# Designing a minibinder against a bacteriocin-protection protein

Let us begin with a tryptophan. It sits on a helix of our target, a bacterial bacteriocin-protection protein, and offers a broad aromatic face and a hydrogen-bond donor in a site otherwise rich in arginines and methionines.

Here is the target, possibly one domain of the full protein: MTMAPVKRPTLKRAVNPMPANVRAALLQRGLMDAYKARPPYQQNDYLGWIARAKLEATRQKRLDQMLDELAGGTKYMNMAWSGGRK

And here is our starting binder, 92 residues long: GRLTPDEAVERLLNDAESLAEAMRAGKLSKEEVKARIERVARRARALASSPEALEPRSDELIAYLDEVFELAGGDEELMQAKAFVEHQIAEQ

In silico complex, binder last:
């Protein structure tokens, strides 16, 4: 009898720490409260996205997009986000 | 031929799992990885219209999309697909 491997193991999502430069950018722009008001999946995904850029120029673009979306309050990853309204 | 929403979710999970396995094993050229990422992303976006089939499997699906995203070095198309799936579920 051949022991078949489990075909679909349960995976856990990465939990992404906030790098110091991202924290500094949020504070400099006064956007830390806006960031913390986002749902947990958005917070973690933004950080993972920024951290996985291979080029510094790409990482900066991703950071800038997050900051712009936090400042505007109505977008998440270029999609309309309804939770940003009072 | 046309898949039910439940079958489409299962197909997407299988695609994402097998892509991650092949990438970890180093079996794919860059072109093959790109084509399979595009297919996974396209299929994930198509499921936005089937939230009832997607929601029960969402944690599992997102975990596999996240794994492929990380193995692909933060691929932008996978990020958009992953974000889209999570966003559609959360906005329900």
């Amino acid at each position: 009898m051949t022991m078949a491997p489990v075909k679909r193991p349960t995976l856990k999502r990465a939990v992404n720490p906030m790098p110091a430069n991202v924290r500094a950018a949020l504070l400099q722009r006064g956007l830390m409260d806006a960031y913390k008001a986002r749902p947990p999946y958005q917070q973690n995904d933004y950080l993972g996205w920024i951290a996985r850029a291979k080029l510094e120029a790409t990482r900066q673009k991703r950071l800038d997009q997050m900051l712009d979306e936090l400042a505007g309050g109505t977008k998440y990853m270029n999609m309309a986000w309804s939770g940003g309204r009072k | 031929g046309r898949l039910t929403p439940d079958e489409a979710v299962e197909r997407l999970l299988n695609d994402a799992e097998s892509l991650a396995e092949a990438m970890r094993a180093g079996k794919l050229s860059k072109e093959e990885v790109k084509a399979r990422i595009e297919r996974v992303a396209r299929r994930a976006r198509a499921l936005a219209s089937s939230p009832e089939a997607l929601e029960p499997r969402s944690d599992e699906l997102i975990a596999y999309l996240d794994e492929v995203f990380e193995l692909a070095g933060g691929d932008e198309e996978l990020m958009q697909a992953k974000a889209f799936v999570e966003h559609q579920i959360a906005e329900q």

That tryptophan is the target's W49. The binder's helices 3 and 4 lie across it and the surrounding surface, while helix 1 reaches the target's R8. Every structure is computed, and every change in binding reflects how a prediction model judges the interface, with nothing measured.

Each mutant is made from the best design so far, which we call the reference, and compared with it. Substitutions are always in the binder.

## 1. D66->E and K82->F

Predicted affinity falls sharply after D66->E and K82->F. In the reference, the binder's D66 hydrogen-bonds to the backbone of target A14, and its K82 forms a salt bridge with target D45. The mutant cannot be placed reliably. A longer acid may overshoot the backbone, and phenylalanine cannot pair with a charge, but we cannot apportion the blame.

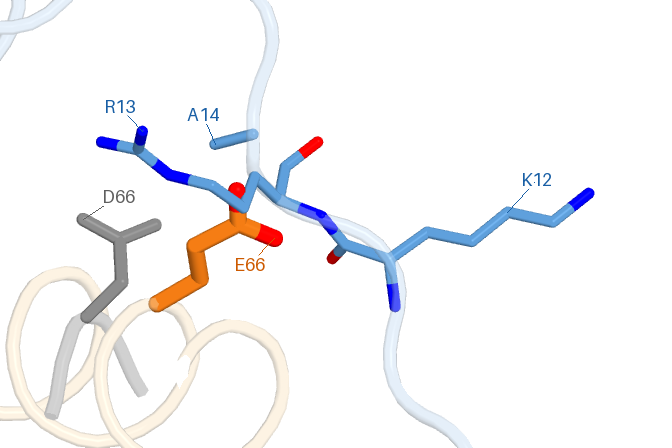
D66->E overlaid on the reference pose near target K12, R13 and A14, with the old side chain gray, the new one orange and target residues blue. Only one of the repeated predictions is pictured each time, with dashes for its possible hydrogen bonds; the text counts only contacts that most of the models share.

## 2. A90->E

With A90->E, the binder appears in the model to bind far less tightly. Its small alanine on helix 4 rests against target Y41, and with glutamate there, no dependable pose emerges. A larger, charged group is probably hard to fit beside that ring.

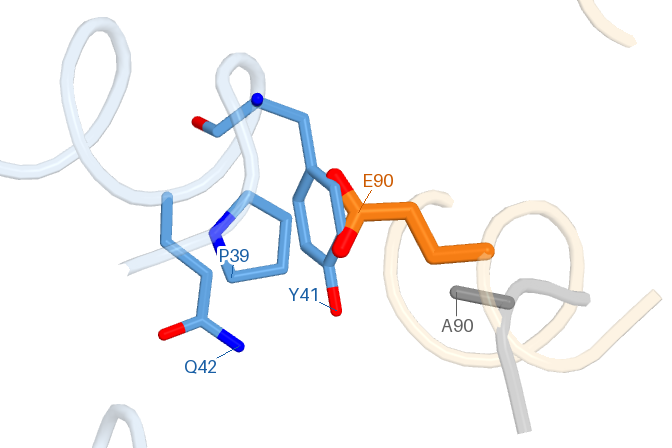
A90->E overlaid on the reference pose, with target P39, Y41 and Q42.

## 3. M79->Y and Q80->F

If the binder takes M79->Y and Q80->F, the complex is expected to form much less readily. The binder's M79 nestles among target D45, W49 and M77, while its Q80 only grazes M77. The mutant's placement is uncertain. Burying a tyrosine hydroxyl at 79 could be costly, though either substitution might be responsible.

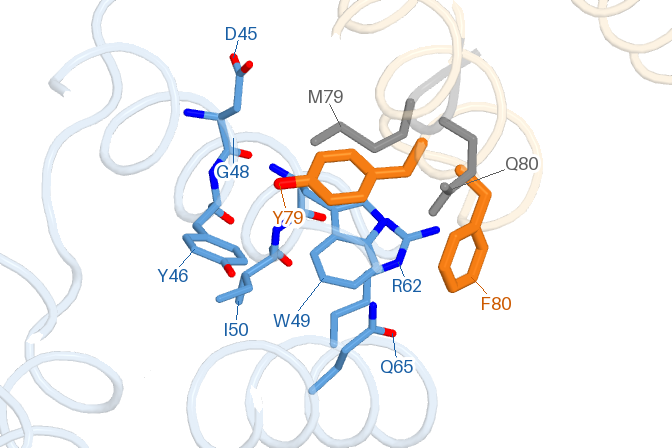
M79->Y and Q80->F overlaid on the reference pose, near target D45, G48, W49 and R62.

## 4. E86->L

For E86->L, the predicted binding outlook is strongly negative. The binder's E86, on helix 4, pairs with target R13 and leans on target Y41, although it also lies near the like charge of target D45. Leucine yields no trustworthy pose, which suggests that the salt bridge is worth more than relief from that repulsion.

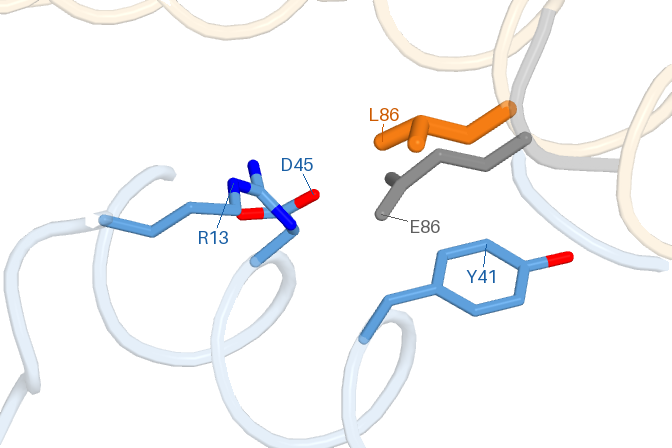
E86->L beside target R13, Y41 and D45.

## 5. D75->S

Computed affinity drops steeply following D75->S. The binder's D75 lies in the loop before helix 4 and has no lasting contact with the target, yet the model loses confidence in the complex. The contacts do not explain this one.

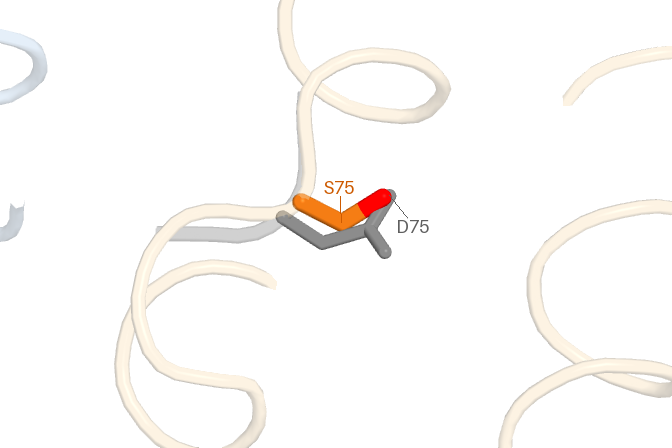
D75->S overlaid on the reference pose, with no target residue near enough to draw.

## 6. Q80->N and E86->D

With Q80->N and E86->D, modelled binding looks far weaker. Both shorten a side chain on helix 4, and the pose becomes unreliable. The binder's Q80 only brushes target M77, so we might suspect position 86, where aspartate keeps the charge but may fall short of target R13. The pair cannot prove it.

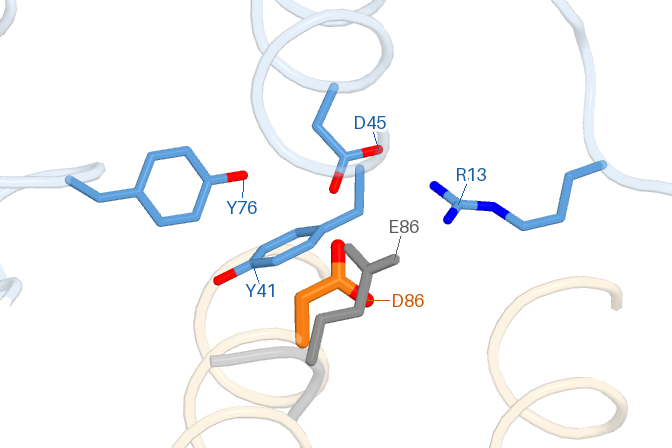
E86->D overlaid on the reference pose, with target R13, Y41, D45 and Y76.

## 7. E91->S

If the binder undergoes E91->S, the complex is predicted to form less readily. Its E91, at the end of helix 4, hydrogen-bonds to target S82, whereas serine makes no persistent contact, probably for lack of reach. Elsewhere, the binder's D66 trades its bond to the backbone of target A14 for a salt bridge with target R13.

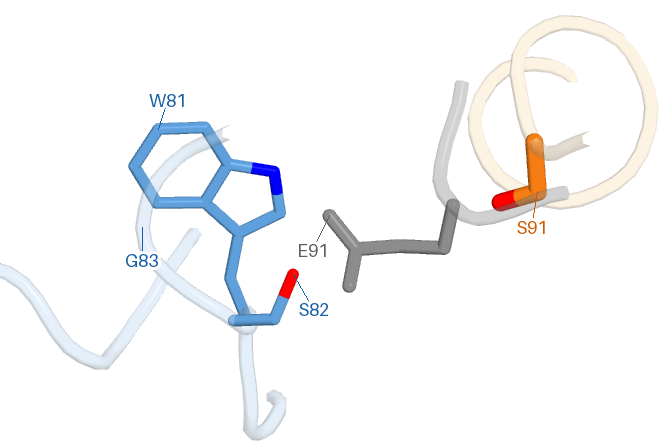
E91->S beside target W81, S82 and G83.

## 8. E60->N

The computed outlook for E60->N is strongly negative. The binder's E60, on helix 3, lies against target R8 and forms a salt bridge with it. Neutral asparagine leaves the complex without a credible pose, so negative charge may matter here.

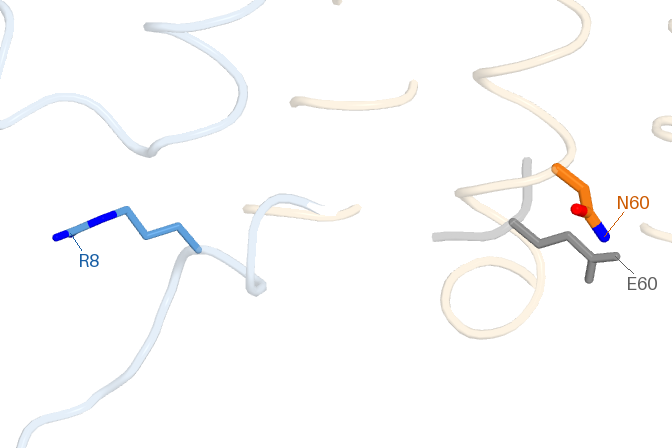
E60->N beside target R8.

## 9. S49->D

Affinity is predicted to decrease greatly after S49->D. This is the binder's own position 49, on helix 2, which makes no steady contact with the target. The mutant has no well-defined pose, and the contacts offer no reason why.

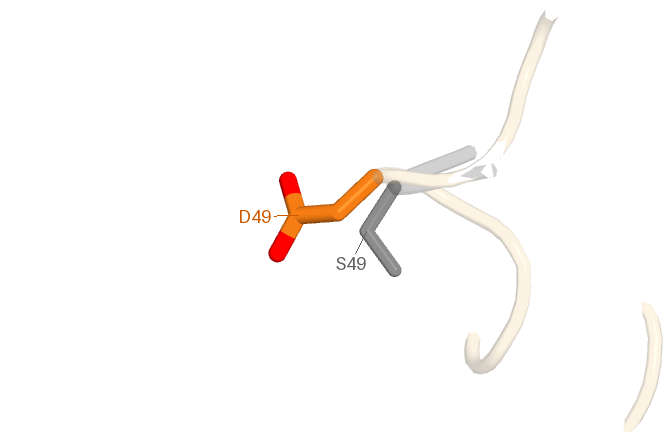
S49->D overlaid on the reference pose, with no target residue within drawing range.

## 10. V68->L

With V68->L, the binder appears to bind more tightly in the model. Neither valine nor leucine at this helix 3 position holds a contact with the target, but the neighbours shift. The binder's D66 now lies against target R13, and its E70 moves its close contact from target R52 to A14. Hydrogen bonds from binder Y64 to target P9 and from binder G74 to target R62 disappear.

The benefit seems indirect, perhaps because leucine favors a helix or fills the binder's interior better. This mutant becomes the reference.

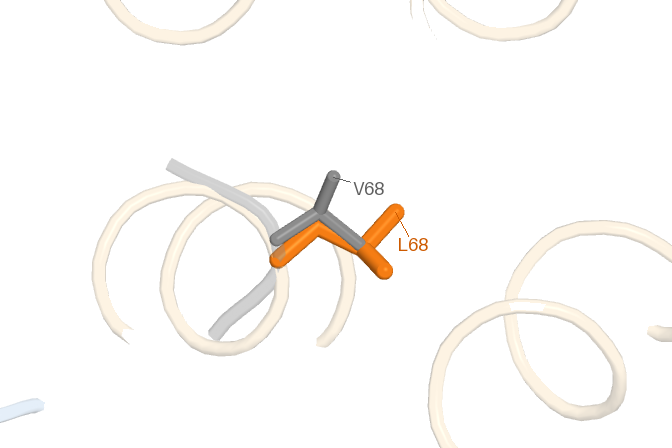
V68->L, with no target residue close enough to show.

## 11. D66->N and E91->Q

If the binder takes D66->N and E91->Q, the complex is expected to form far less readily. Its D66 lies against target R13 and bonds to the backbone of A14, while its E91 bonds to both the backbone and side chain of target S82. The new amides merely skim A14 and S82. Since their shapes resemble the acids, we can infer that charge matters in at least one place.

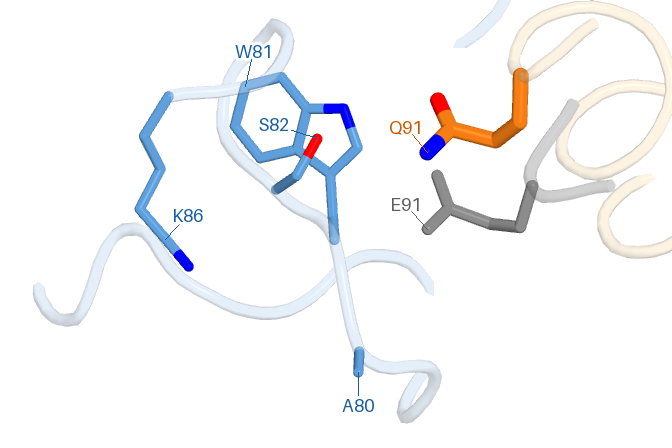
E91->Q near target A80, W81, S82 and K86.

## 12. E10->K and E91->L

For E10->K and E91->L, the predicted outlook is negative. Lysine on helix 1 ends the salt bridge to target R8, and the binder's N14 and E17 lose their bonds to that arginine too. Leucine at 91 cannot replace the hydrogen bonds to target S82. Either loss could account for the decline.

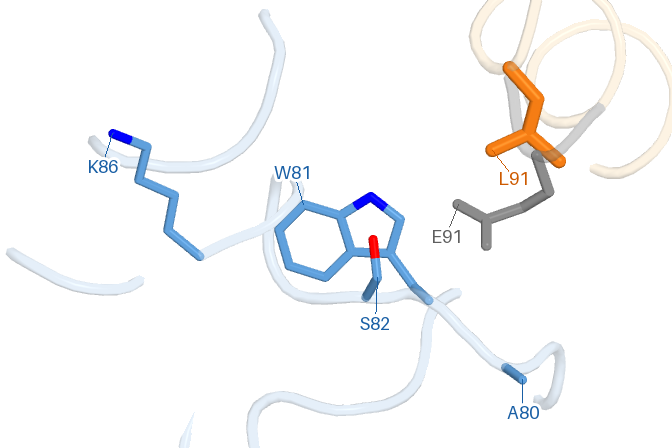
E91->L near target A80, W81, S82 and K86.

## 13. A90->W

Modelled affinity decreases following A90->W. In this reference, the binder's alanine only just meets target Y41, and tryptophan spreads across both Y41 and P39. So more contact need not help. Taken with the glutamate mutant, this suggests that position 90 prefers a small side chain.

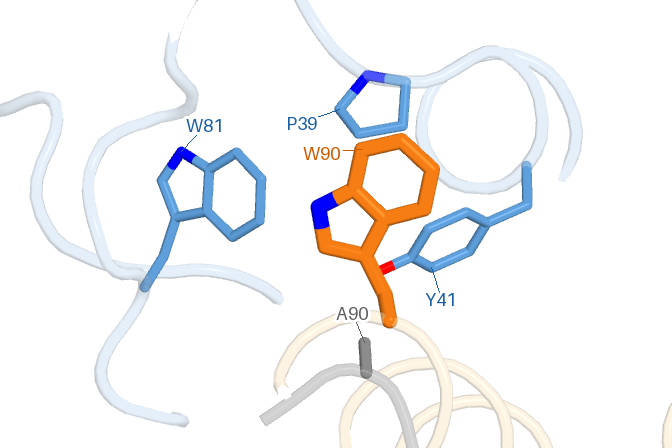
A90->W beside target P39, Y41 and W81.

## 14. E76->Q

With E76->Q, predicted binding is much weaker. The binder's E76, early in helix 4, hydrogen-bonds to target W49 and forms a salt bridge with target R62. Glutamine could still hydrogen-bond, yet no reliable pose remains, which points to the charge pairing as the important part.

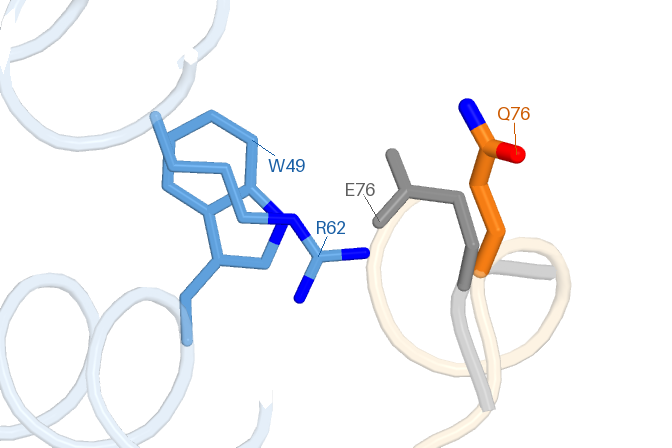
E76->Q overlaid on the reference pose, with target W49 and R62.

## 15. M79->F and Q80->Y

If the binder undergoes M79->F and Q80->Y, the complex is predicted to form more readily. Its F79 keeps methionine's contacts with target D45, W49 and M77. Where Q80 hardly reached target W49, Y80 now stacks against it and hydrogen-bonds to it. The binder's E76 gives up its own bond to W49, and its F69 slips away from target G48.

Recall that mutant 3 had these two rings the other way round, though on an earlier reference. The hydroxyl plausibly suits 80 better than 79, but neither substitution is tested alone. Both go into the new reference.

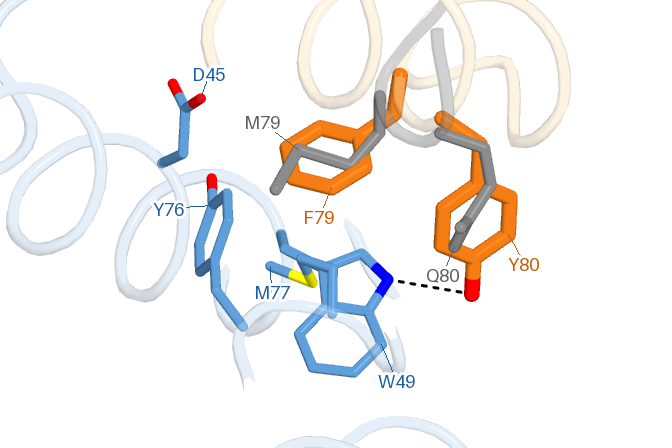
M79->F and Q80->Y among target D45, W49, Y76 and M77.

## 16. E10->I and A83->K

The modelled outlook for E10->I and A83->K is strongly negative. By now the binder's E10 has no regular contact with the target, while its A83, on helix 4, sits against target Y76. The mutant cannot be positioned with confidence. A long, charged lysine crowding that ring is the likelier cause, though the pairing leaves room for doubt.

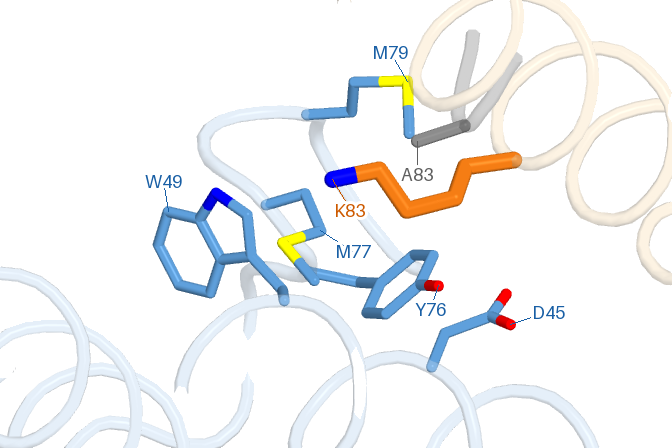
A83->K near target D45, W49, Y76, M77 and M79.

## 17. F69->W

Predicted affinity increases after F69->W. The binder's F69, on helix 3, rests on target R52. Tryptophan keeps that contact and also covers target G48. Glycine leaves an opening on a helix surface, and the wider ring probably fills it while lying along the arginine. We carry this mutant forward as the reference.

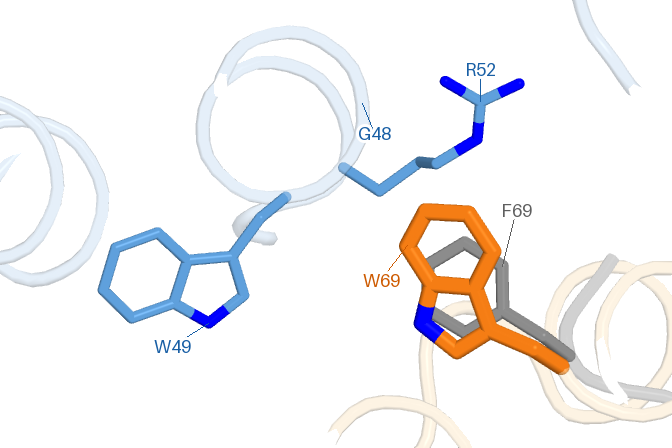
F69->W against target G48, W49 and R52.

## 18. D66->R and E91->V

With D66->R and E91->V, the binder appears to bind far less tightly in the model, and its pose is no longer dependable. Arginine puts a positive charge beside target R13, where binder D66 bonded to the backbone of A14. Valine cannot make the hydrogen bonds that binder E91 made to target S82, next to W81. Both may contribute.

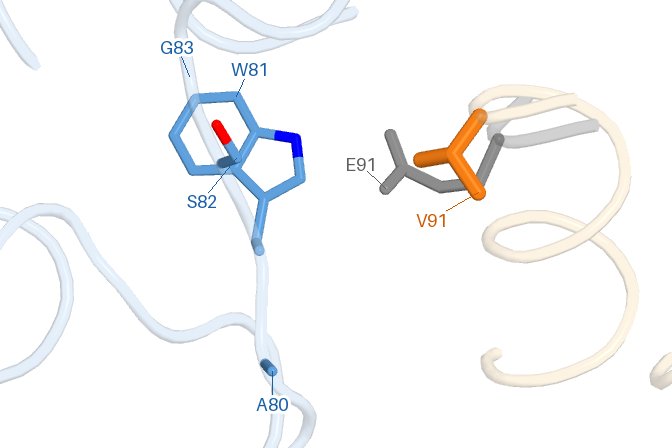
E91->V near target A80, W81, S82 and G83.

## 19. E60->D

If the binder takes E60->D, the complex is expected to form about as readily. Old and new side chains alike only graze target R8. Unlike the earlier asparagine, aspartate keeps the charge, but this contact has also faded since then, and either fact could explain the tolerance. The reference keeps E60.

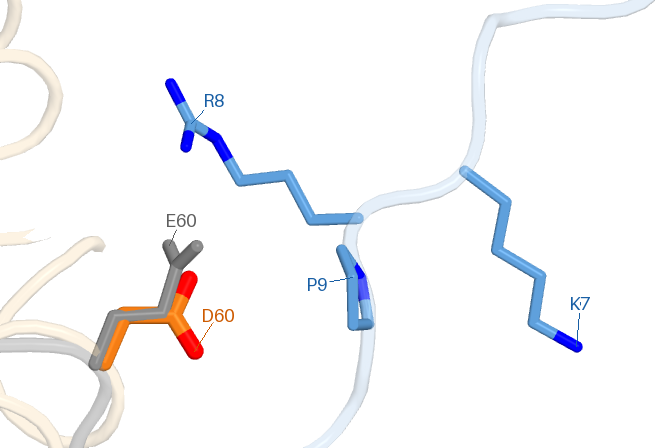
E60->D near target K7, R8 and P9.

## What this target wants

The best design is mutant 17, which carries V68->L, F69->W, M79->F and Q80->Y. Its modelled interface is confident, and it is predicted to bind far better than the start.

Here is its sequence: GRLTPDEAVERLLNDAESLAEAMRAGKLSKEEVKARIERVARRARALASSPEALEPRSDELIAYLDELWELAGGDEELFYAKAFVEHQIAEQ

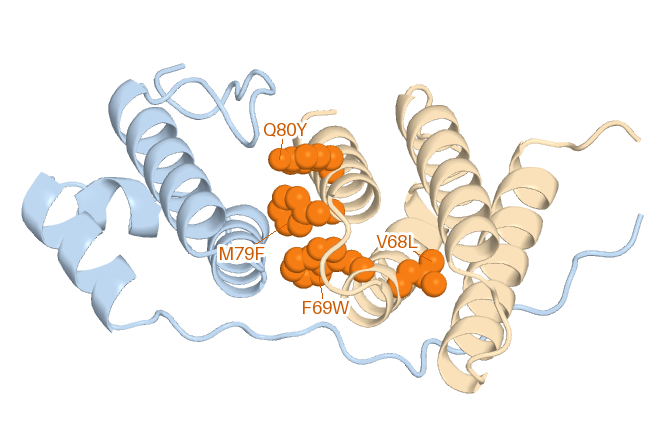
The final complex, with the target pale blue, the binder pale orange and side chains that differ from the start as orange spheres.

The predictions favor aromatic side chains around the tryptophan we began with: binder W69 over target G48 and R52, F79 among target D45, W49 and M77, and Y80 against W49. Behind them, leucine at 68 is preferred to valine.

Around this patch, they favor acids, with binder E76 facing target R62, E86 facing R13, E91 bonding to S82 and, on the evidence of paired substitutions only, D66 at the backbone of A14. Salt bridges from binder E70 to target R52 and from binder K82 to target D45 also persist. So do the nonpolar contacts of binder I62, A63 and Y64 along target L11 and R13, and the hydrogen bonds of binder H87 to target Y41 and A80, although no mutant tests these four positions.

What should we avoid? The predictions argue against neutralizing those acids, against bulk or charge at binder 90 and probably 83, and tentatively against tyrosine at 79. They also favor leaving the binder's S49 and D75 alone, even though neither holds on to the target.